# Nanobody mutants against GrpE

The target is the nucleotide exchange factor GrpE from Lactobacillales; the chain used may be a single domain of it.

Target, numbered sequentially along the chain shown: ISNIQKRNAKERQDAAKYRSQSLAQNLLNVIDNLERAIASPSESEDAQNLKKGIEMVYESFLYALKEEGIEEIDALDQPFDPTLHHAVQTVPVEEGQEADLVVQVYQKGYKLKDRVLRPAMVIVSQ

Starting nanobody, numbered the same way rather than by an antibody scheme: QVQLVESGGGLVQAGGSLRLSCAASGSDLSIYATGWYRQAPGKQRELVAAIASNGRTIYADSVKGRFTLSRDNAKNTVYLQMNSLKPEDTAVYYCNVVTDGPYWGQGTQVTVSS

Structures and outcomes alike are computed, not measured: the effect of each mutation is inferred from how a structure prediction model rates the interface.

## I58F

Ile58 sits in CDR2 of the nanobody. In the template its side chain packs against GrpE Tyr106, a strand residue, and its backbone hydrogen-bonds to the same tyrosine. The mutation replaces a branched aliphatic side chain with a larger aromatic ring.

Computed binding goes down by a large margin, and the template stays as it is. The model no longer settles on a trustworthy placement, so the contacts of Phe58 can't be read. A likely reason is size: the flat ring may not fit where isoleucine does.

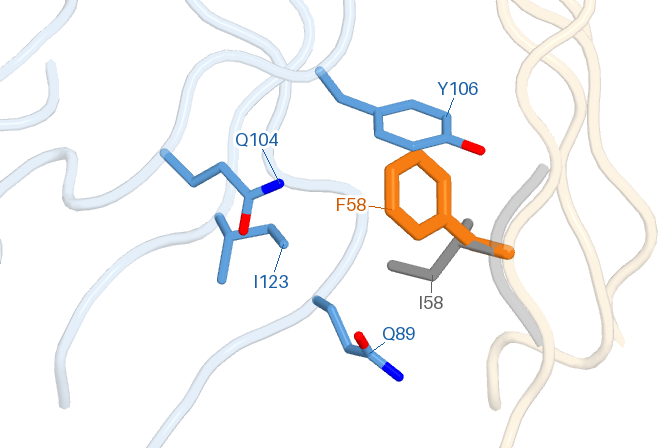
Close-up of I58F laid onto the template's pose, with the old side chain in gray, the new one in orange and GrpE residues, including Tyr106 and Gln89, in blue. In every panel, a dashed line is a polar contact in that particular model; the text goes by what most predictions agree on, which may be fewer bonds.

## S53Q

Ser53, also in CDR2, is the most polar contact point of the starting nanobody. It hydrogen-bonds to GrpE Asp32, on a helix, and to Gln107, on a strand, and its backbone makes a further hydrogen bond to Gln107. The mutation keeps an uncharged polar side chain but makes it considerably longer.

The result is a large predicted loss, so serine stays in the template. No dependable arrangement of the mutant emerges, and the fate of the two polar contacts is unknown. Glutamine can still hydrogen-bond, so the extra length is the more likely problem.

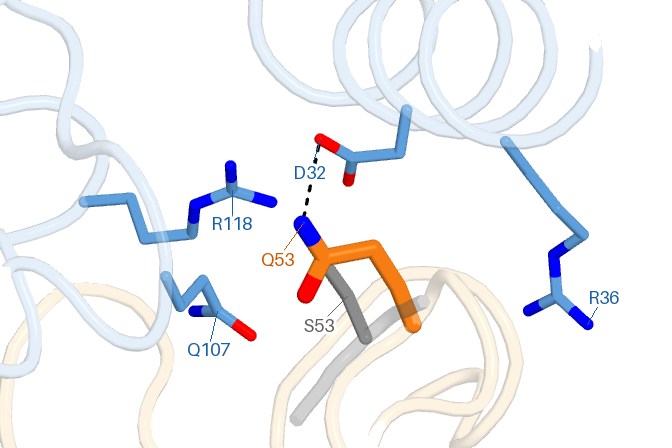
Close-up of S53Q with GrpE residues Asp32, Arg36, Gln107 and Arg118.

## T57I

Thr57 lies near the end of CDR2. Its contact with the target is a hydrogen bond from its backbone to GrpE Tyr106; the side chain has no clear contact of its own. The mutation swaps the hydroxyl-bearing side chain for a purely hydrophobic one.

Computed binding goes down, though less severely than for the two mutants above, and the template is unchanged. The predicted pose is too uncertain to show what Ile57 does. Since the original contact comes from the backbone, it doesn't explain why a new side chain should matter.

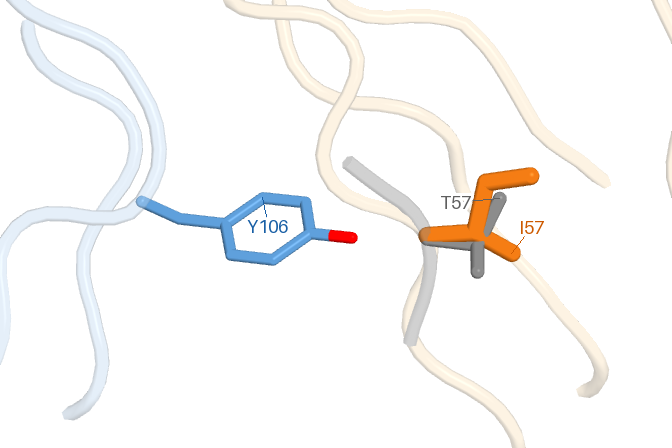
Close-up of T57I laid onto the template's pose, with GrpE Tyr106.

## N54A

Asn54 is at the tip of CDR2, next to Ser53. Its backbone hydrogen-bonds to GrpE Arg36 on a helix, while its polar side chain makes no clear contact. The mutation trims that side chain to a single methyl group.

Here there is a predicted gain, and N54A is carried forward in the template. Ala54 keeps the backbone hydrogen bond to Arg36 and now packs against GrpE Asp32. Elsewhere, the nanobody's Tyr32 gives up its packing on GrpE Arg118. Perhaps alanine helps by removing a polar group that had no partner at the interface.

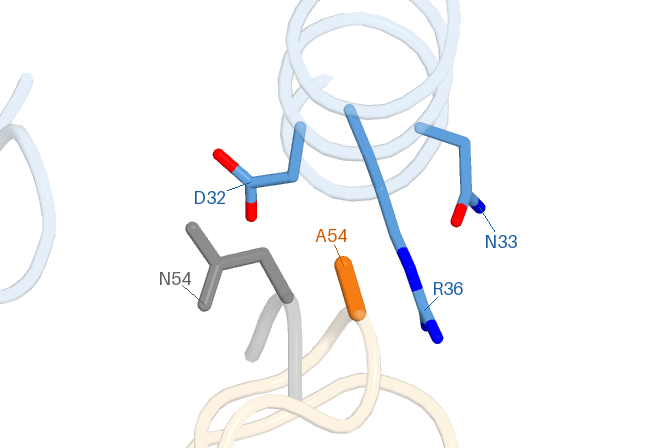
Close-up of N54A with GrpE residues Asp32, Asn33 and Arg36.

## A54F

The template now has Ala54, which packs on GrpE Asp32 and reaches Arg36 through its backbone. This mutation tests a large aromatic side chain at the same spot.

Computed binding goes down, and alanine stays. Phe54 still packs on Asp32, adds packing on Arg36 and keeps the backbone hydrogen bond there. Meanwhile, two neighboring nanobody residues, Ala50 and Ala52, lose their backbone hydrogen bonds to GrpE Tyr106. The bulk of the ring may shift CDR2 slightly, costing more than the added contact brings.

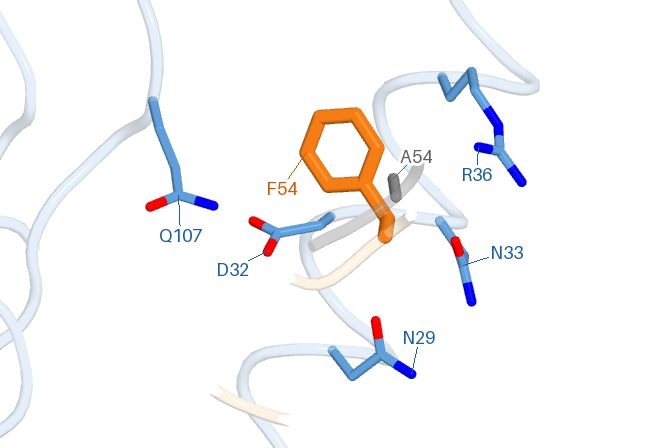
Close-up of A54F with GrpE residues Asn29, Asp32, Asn33, Arg36 and Gln107.

## I58Y

This mutant returns to Ile58, which in the current template packs on GrpE Tyr106. Tyrosine is aromatic like phenylalanine but also carries a hydroxyl group.

The predicted loss is large, and isoleucine remains. Again the model gives no reliable pose from which to read new contacts. Phenylalanine and tyrosine both fare badly here, which fits the idea that an aromatic ring is too big for this position, with or without a hydroxyl.

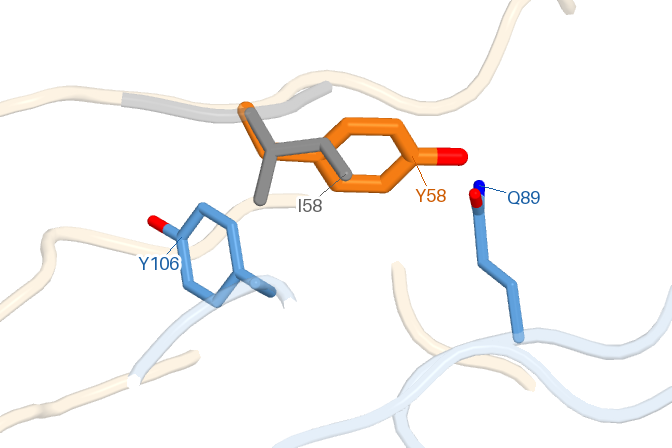
Close-up of I58Y laid onto the template's pose, with GrpE residues Gln89 and Tyr106.

## S53Y

In the current template, the side chain of Ser53 hydrogen-bonds to GrpE Asp32 and its backbone to Gln107. The mutation keeps a hydroxyl group but places it on a much larger aromatic side chain.

Computed binding goes down, so the template keeps serine. Tyr53 finds plenty to touch: it packs on GrpE Gln107, Arg118 and Met121, and its side chain hydrogen-bonds to the backbone of Pro119. Ala52 also gains packing on Met121. In exchange, the contact with Asp32 disappears, as do the backbone hydrogen bonds from the nanobody's Ala50, Ala52 and Arg56 to GrpE Tyr106. The likely cause is bulk, which trades one set of contacts for another.

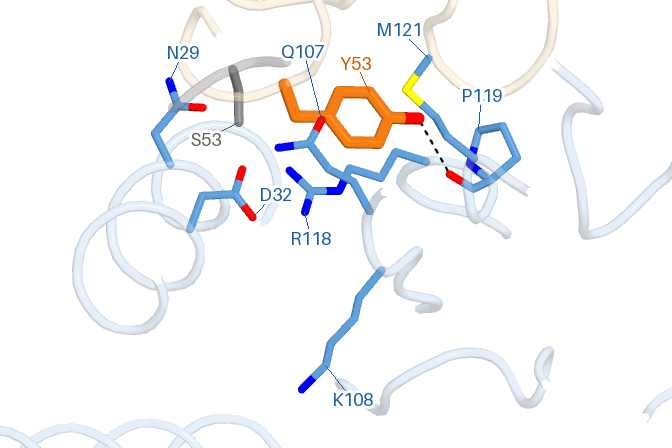
Close-up of S53Y with GrpE residues including Asp32, Gln107, Arg118, Pro119 and Met121.

## P102Q

Pro102 is in CDR3, where it packs against GrpE His86 on a strand. The mutation introduces a longer, polar and more flexible residue.

This is a predicted loss, and proline stays in the template. Yet Gln102 still packs on His86, and other nanobody residues pick up contacts: Ile31 hydrogen-bonds through its backbone to GrpE Arg118, Tyr32 packs on that arginine, and Ala52 packs on Gln107. The only contact to go is Ala54 on Asp32. The contacts alone don't account for the drop; the loss of proline's rigidity is one possibility.

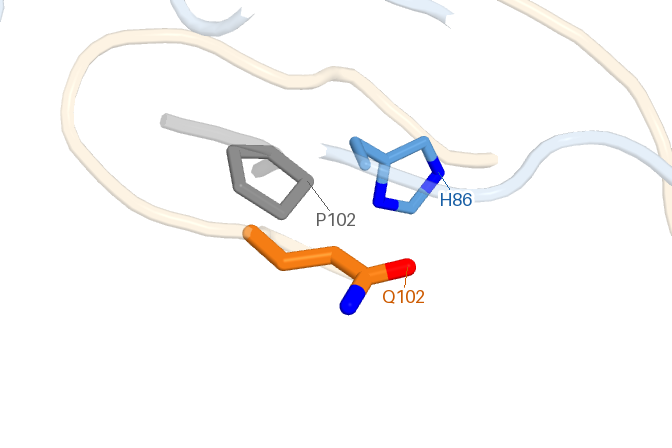
Close-up of P102Q with GrpE His86.

## A54W

Position 54 is tested again, this time with tryptophan, the largest side chain. The template's Ala54 packs on GrpE Asp32 and hydrogen-bonds through its backbone to Arg36.

Computed binding goes down, and Ala54 is kept. Trp54 makes the same two contacts as alanine, so they don't explain the result. Together with the phenylalanine mutant, it suggests that a bulky aromatic group gains nothing here.

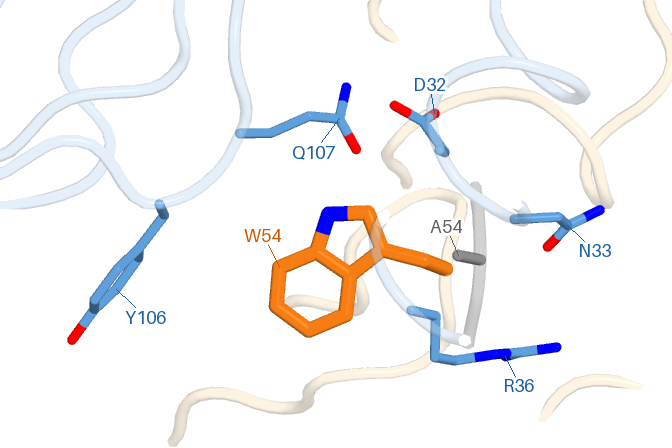
Close-up of A54W with GrpE residues Asp32, Asn33, Arg36, Tyr106 and Gln107.

## S53D

Ser53 still links to GrpE Asp32 through its side chain and to Gln107 through its backbone. Aspartate is only a little larger than serine, but it brings a negative charge.

The outcome is a large predicted loss, and the template doesn't change. The mutant has no pose firm enough to interpret. Charge offers a plausible reason: a second acidic group beside GrpE Asp32 should be repelled.

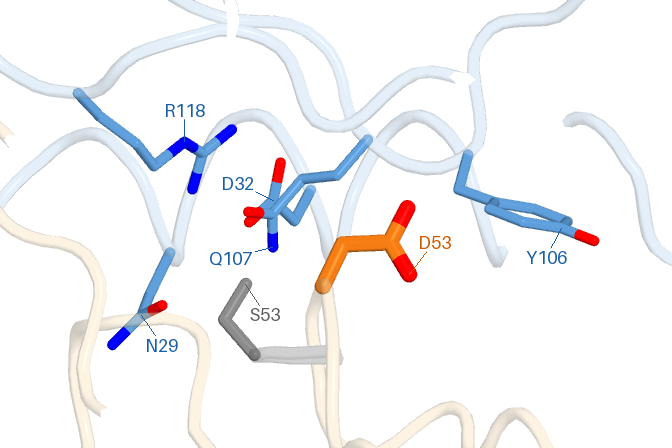
Close-up of S53D with GrpE residues Asn29, Asp32, Tyr106, Gln107 and Arg118.

## A52L

Ala52 sits in CDR2 facing GrpE Tyr106, which it meets through both packing and a backbone hydrogen bond. The mutation puts a larger hydrophobic side chain in its place.

Computed binding goes up, and A52L joins N54A in the template. Leu52 packs on both Tyr106 and Gln107, while the nanobody's Ile31 now packs on GrpE Asn26. The backbone hydrogen bonds to Tyr106 from residues 50, 52 and 56 are all gone. Leucine's greater hydrophobic surface against the tyrosine probably makes up for them.

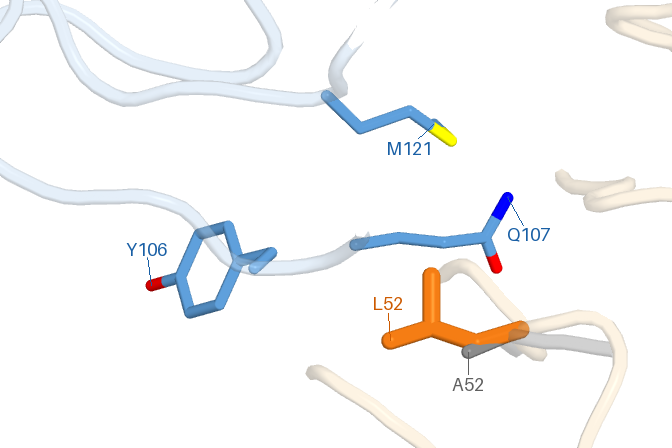
Close-up of A52L with GrpE residues Tyr106, Gln107 and Met121.

## T99P

Thr99 is in CDR3, at the edge of the contact area, with only slight contact with GrpE Leu117, Arg118 and Pro119. The mutation inserts a rigid proline into the loop.

A large predicted loss follows, and threonine is retained. The nanobody moves to a different pose, in which Pro99 lies close to GrpE Ser60 but makes little contact with it. Proline restricts the backbone, so the loop may no longer take the shape the original pose needs.

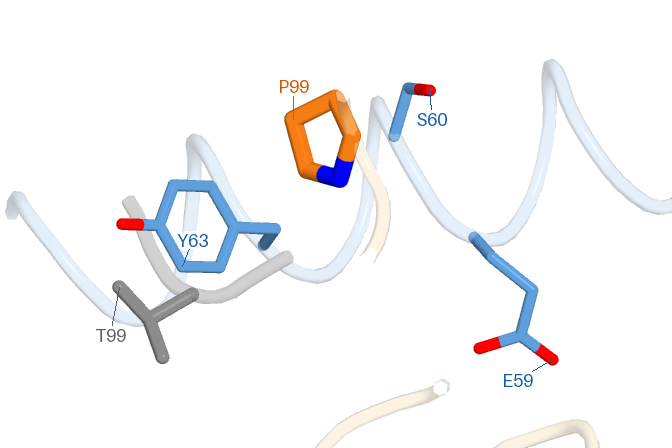
Close-up of T99P, with the old binder laid onto the new pose and GrpE residues Glu59, Ser60 and Tyr63.

## R56Y

Arg56, in CDR2, packs on GrpE Tyr106. The mutation exchanges a long, positively charged side chain for an aromatic one.

Computed binding is essentially unchanged, so the template keeps arginine. Tyr56 leaves Tyr106 and packs on GrpE Arg36 instead. One packing contact replaces another, which may be why the two versions come out level.

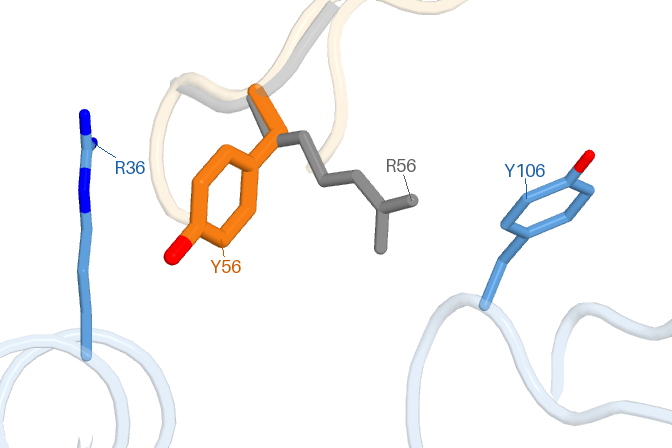
Close-up of R56Y with GrpE residues Arg36 and Tyr106.

## T99Y

This mutant puts a large aromatic side chain at Thr99, the CDR3 residue that makes only slight contact with GrpE Leu117, Arg118 and Pro119.

Computed binding goes down sharply, and the template stands. The model can't place the mutant with any certainty. Tyrosine doesn't constrain the backbone as proline does, so its size is the likelier difficulty.

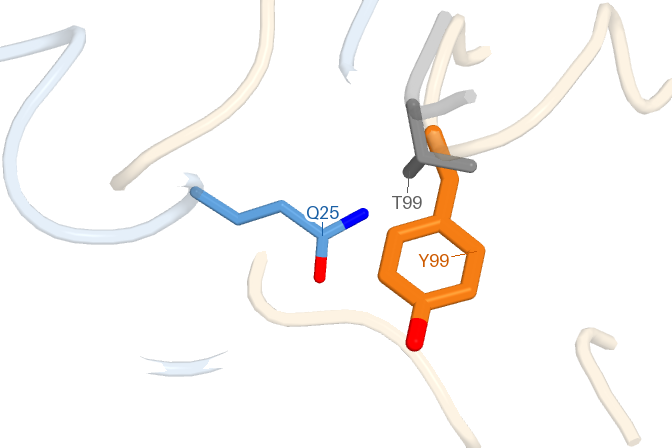
Close-up of T99Y laid onto the template's pose, with GrpE Gln25.

## I31R

Ile31 belongs to CDR1 and packs on GrpE Asn26, a helix residue. The mutation replaces a compact hydrophobic side chain with a long, positively charged one.

It brings a large predicted loss, and isoleucine stays. No new contacts can be assigned, because the predicted pose is unreliable. Arginine's charge and length probably suit this packed spot poorly.

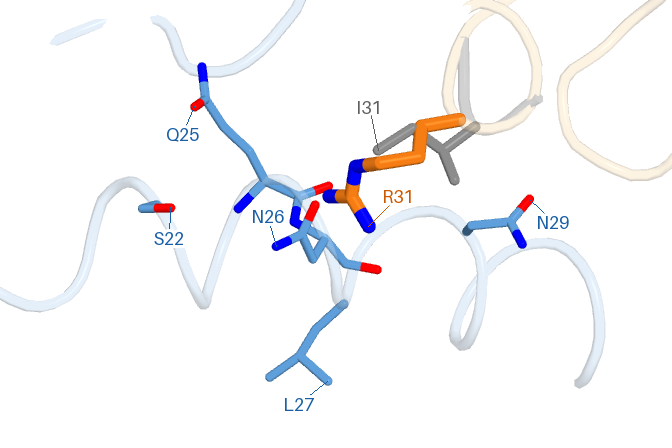
Close-up of I31R laid onto the template's pose, with GrpE residues Ser22, Gln25, Asn26, Leu27 and Asn29.

## G101R

Gly101 is in CDR3, next to Pro102, and just grazes GrpE Pro119. The mutation gives a residue with no side chain a long, positively charged one.

There is a predicted gain, and G101R enters the template. Arg101 makes no more of Pro119 than glycine did, so the contacts leave the improvement unexplained.

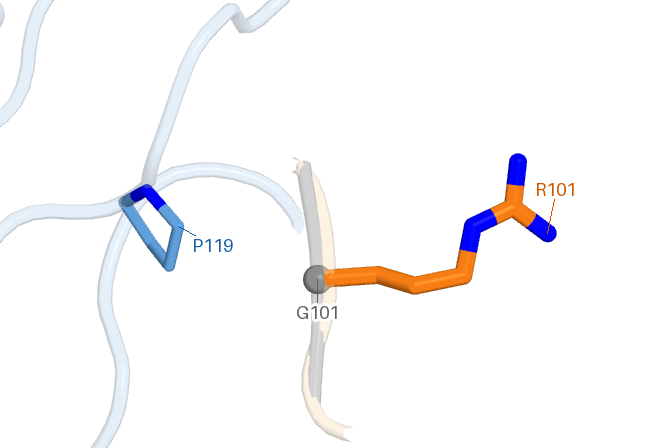
Close-up of G101R with GrpE Pro119.

## The final design

The best design carries N54A, A52L and G101R. Its computed binding is far above that of the starting nanobody, though the model is only moderately confident in the interface.

Final nanobody: QVQLVESGGGLVQAGGSLRLSCAASGSDLSIYATGWYRQAPGKQRELVAAILSAGRTIYADSVKGRFTLSRDNAKNTVYLQMNSLKPEDTAVYYCNVVTDRPYWGQGTQVTVSS

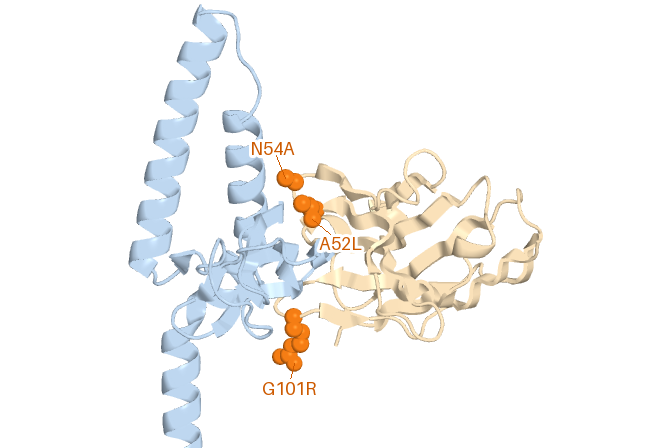
The whole final complex, with GrpE in pale blue, the nanobody in pale orange and the side chains that differ from the start as orange spheres.

## What this target wants from a binder

The predictions favor a CDR2 that sets small and medium-sized side chains against GrpE's helix and strands. At position 53, serine outperforms glutamine, tyrosine and aspartate. In the final model it hydrogen-bonds to Asp32, Gln107 and Arg118, so a short, uncharged polar residue looks best. Next to it, position 54 favors alanine over asparagine, phenylalanine and tryptophan: small and apolar is the safer choice.

GrpE Tyr106 calls for aliphatic packing. Leucine is preferred to alanine at position 52, and isoleucine to either aromatic residue tried at 58. Position 56 is more tolerant, with arginine and tyrosine predicted to do equally well. Threonine is preferred to isoleucine at 57, for reasons that remain unclear.

In CDR1, Ile31 packs on Asn26 and Asn29, and the one charged replacement tried there is predicted to be costly. In CDR3, Val98 packs on His86, Pro119 and Met121, but no mutation tests it. Pro102 on His86 is worth keeping, and so is Thr99, despite its slight contact: both a rigid and a bulky replacement are predicted to do badly. Arginine at 101 is favored without a visible cause, so it is a weaker guide to other designs.

Above all, more contact doesn't guarantee stronger predicted binding. Tyr53 and Phe54 both add packing and still lose, whereas Leu52 gains even as backbone hydrogen bonds vanish. The safest course is to avoid bulk at 53, 54, 58 and 99, and negative charge near Asp32.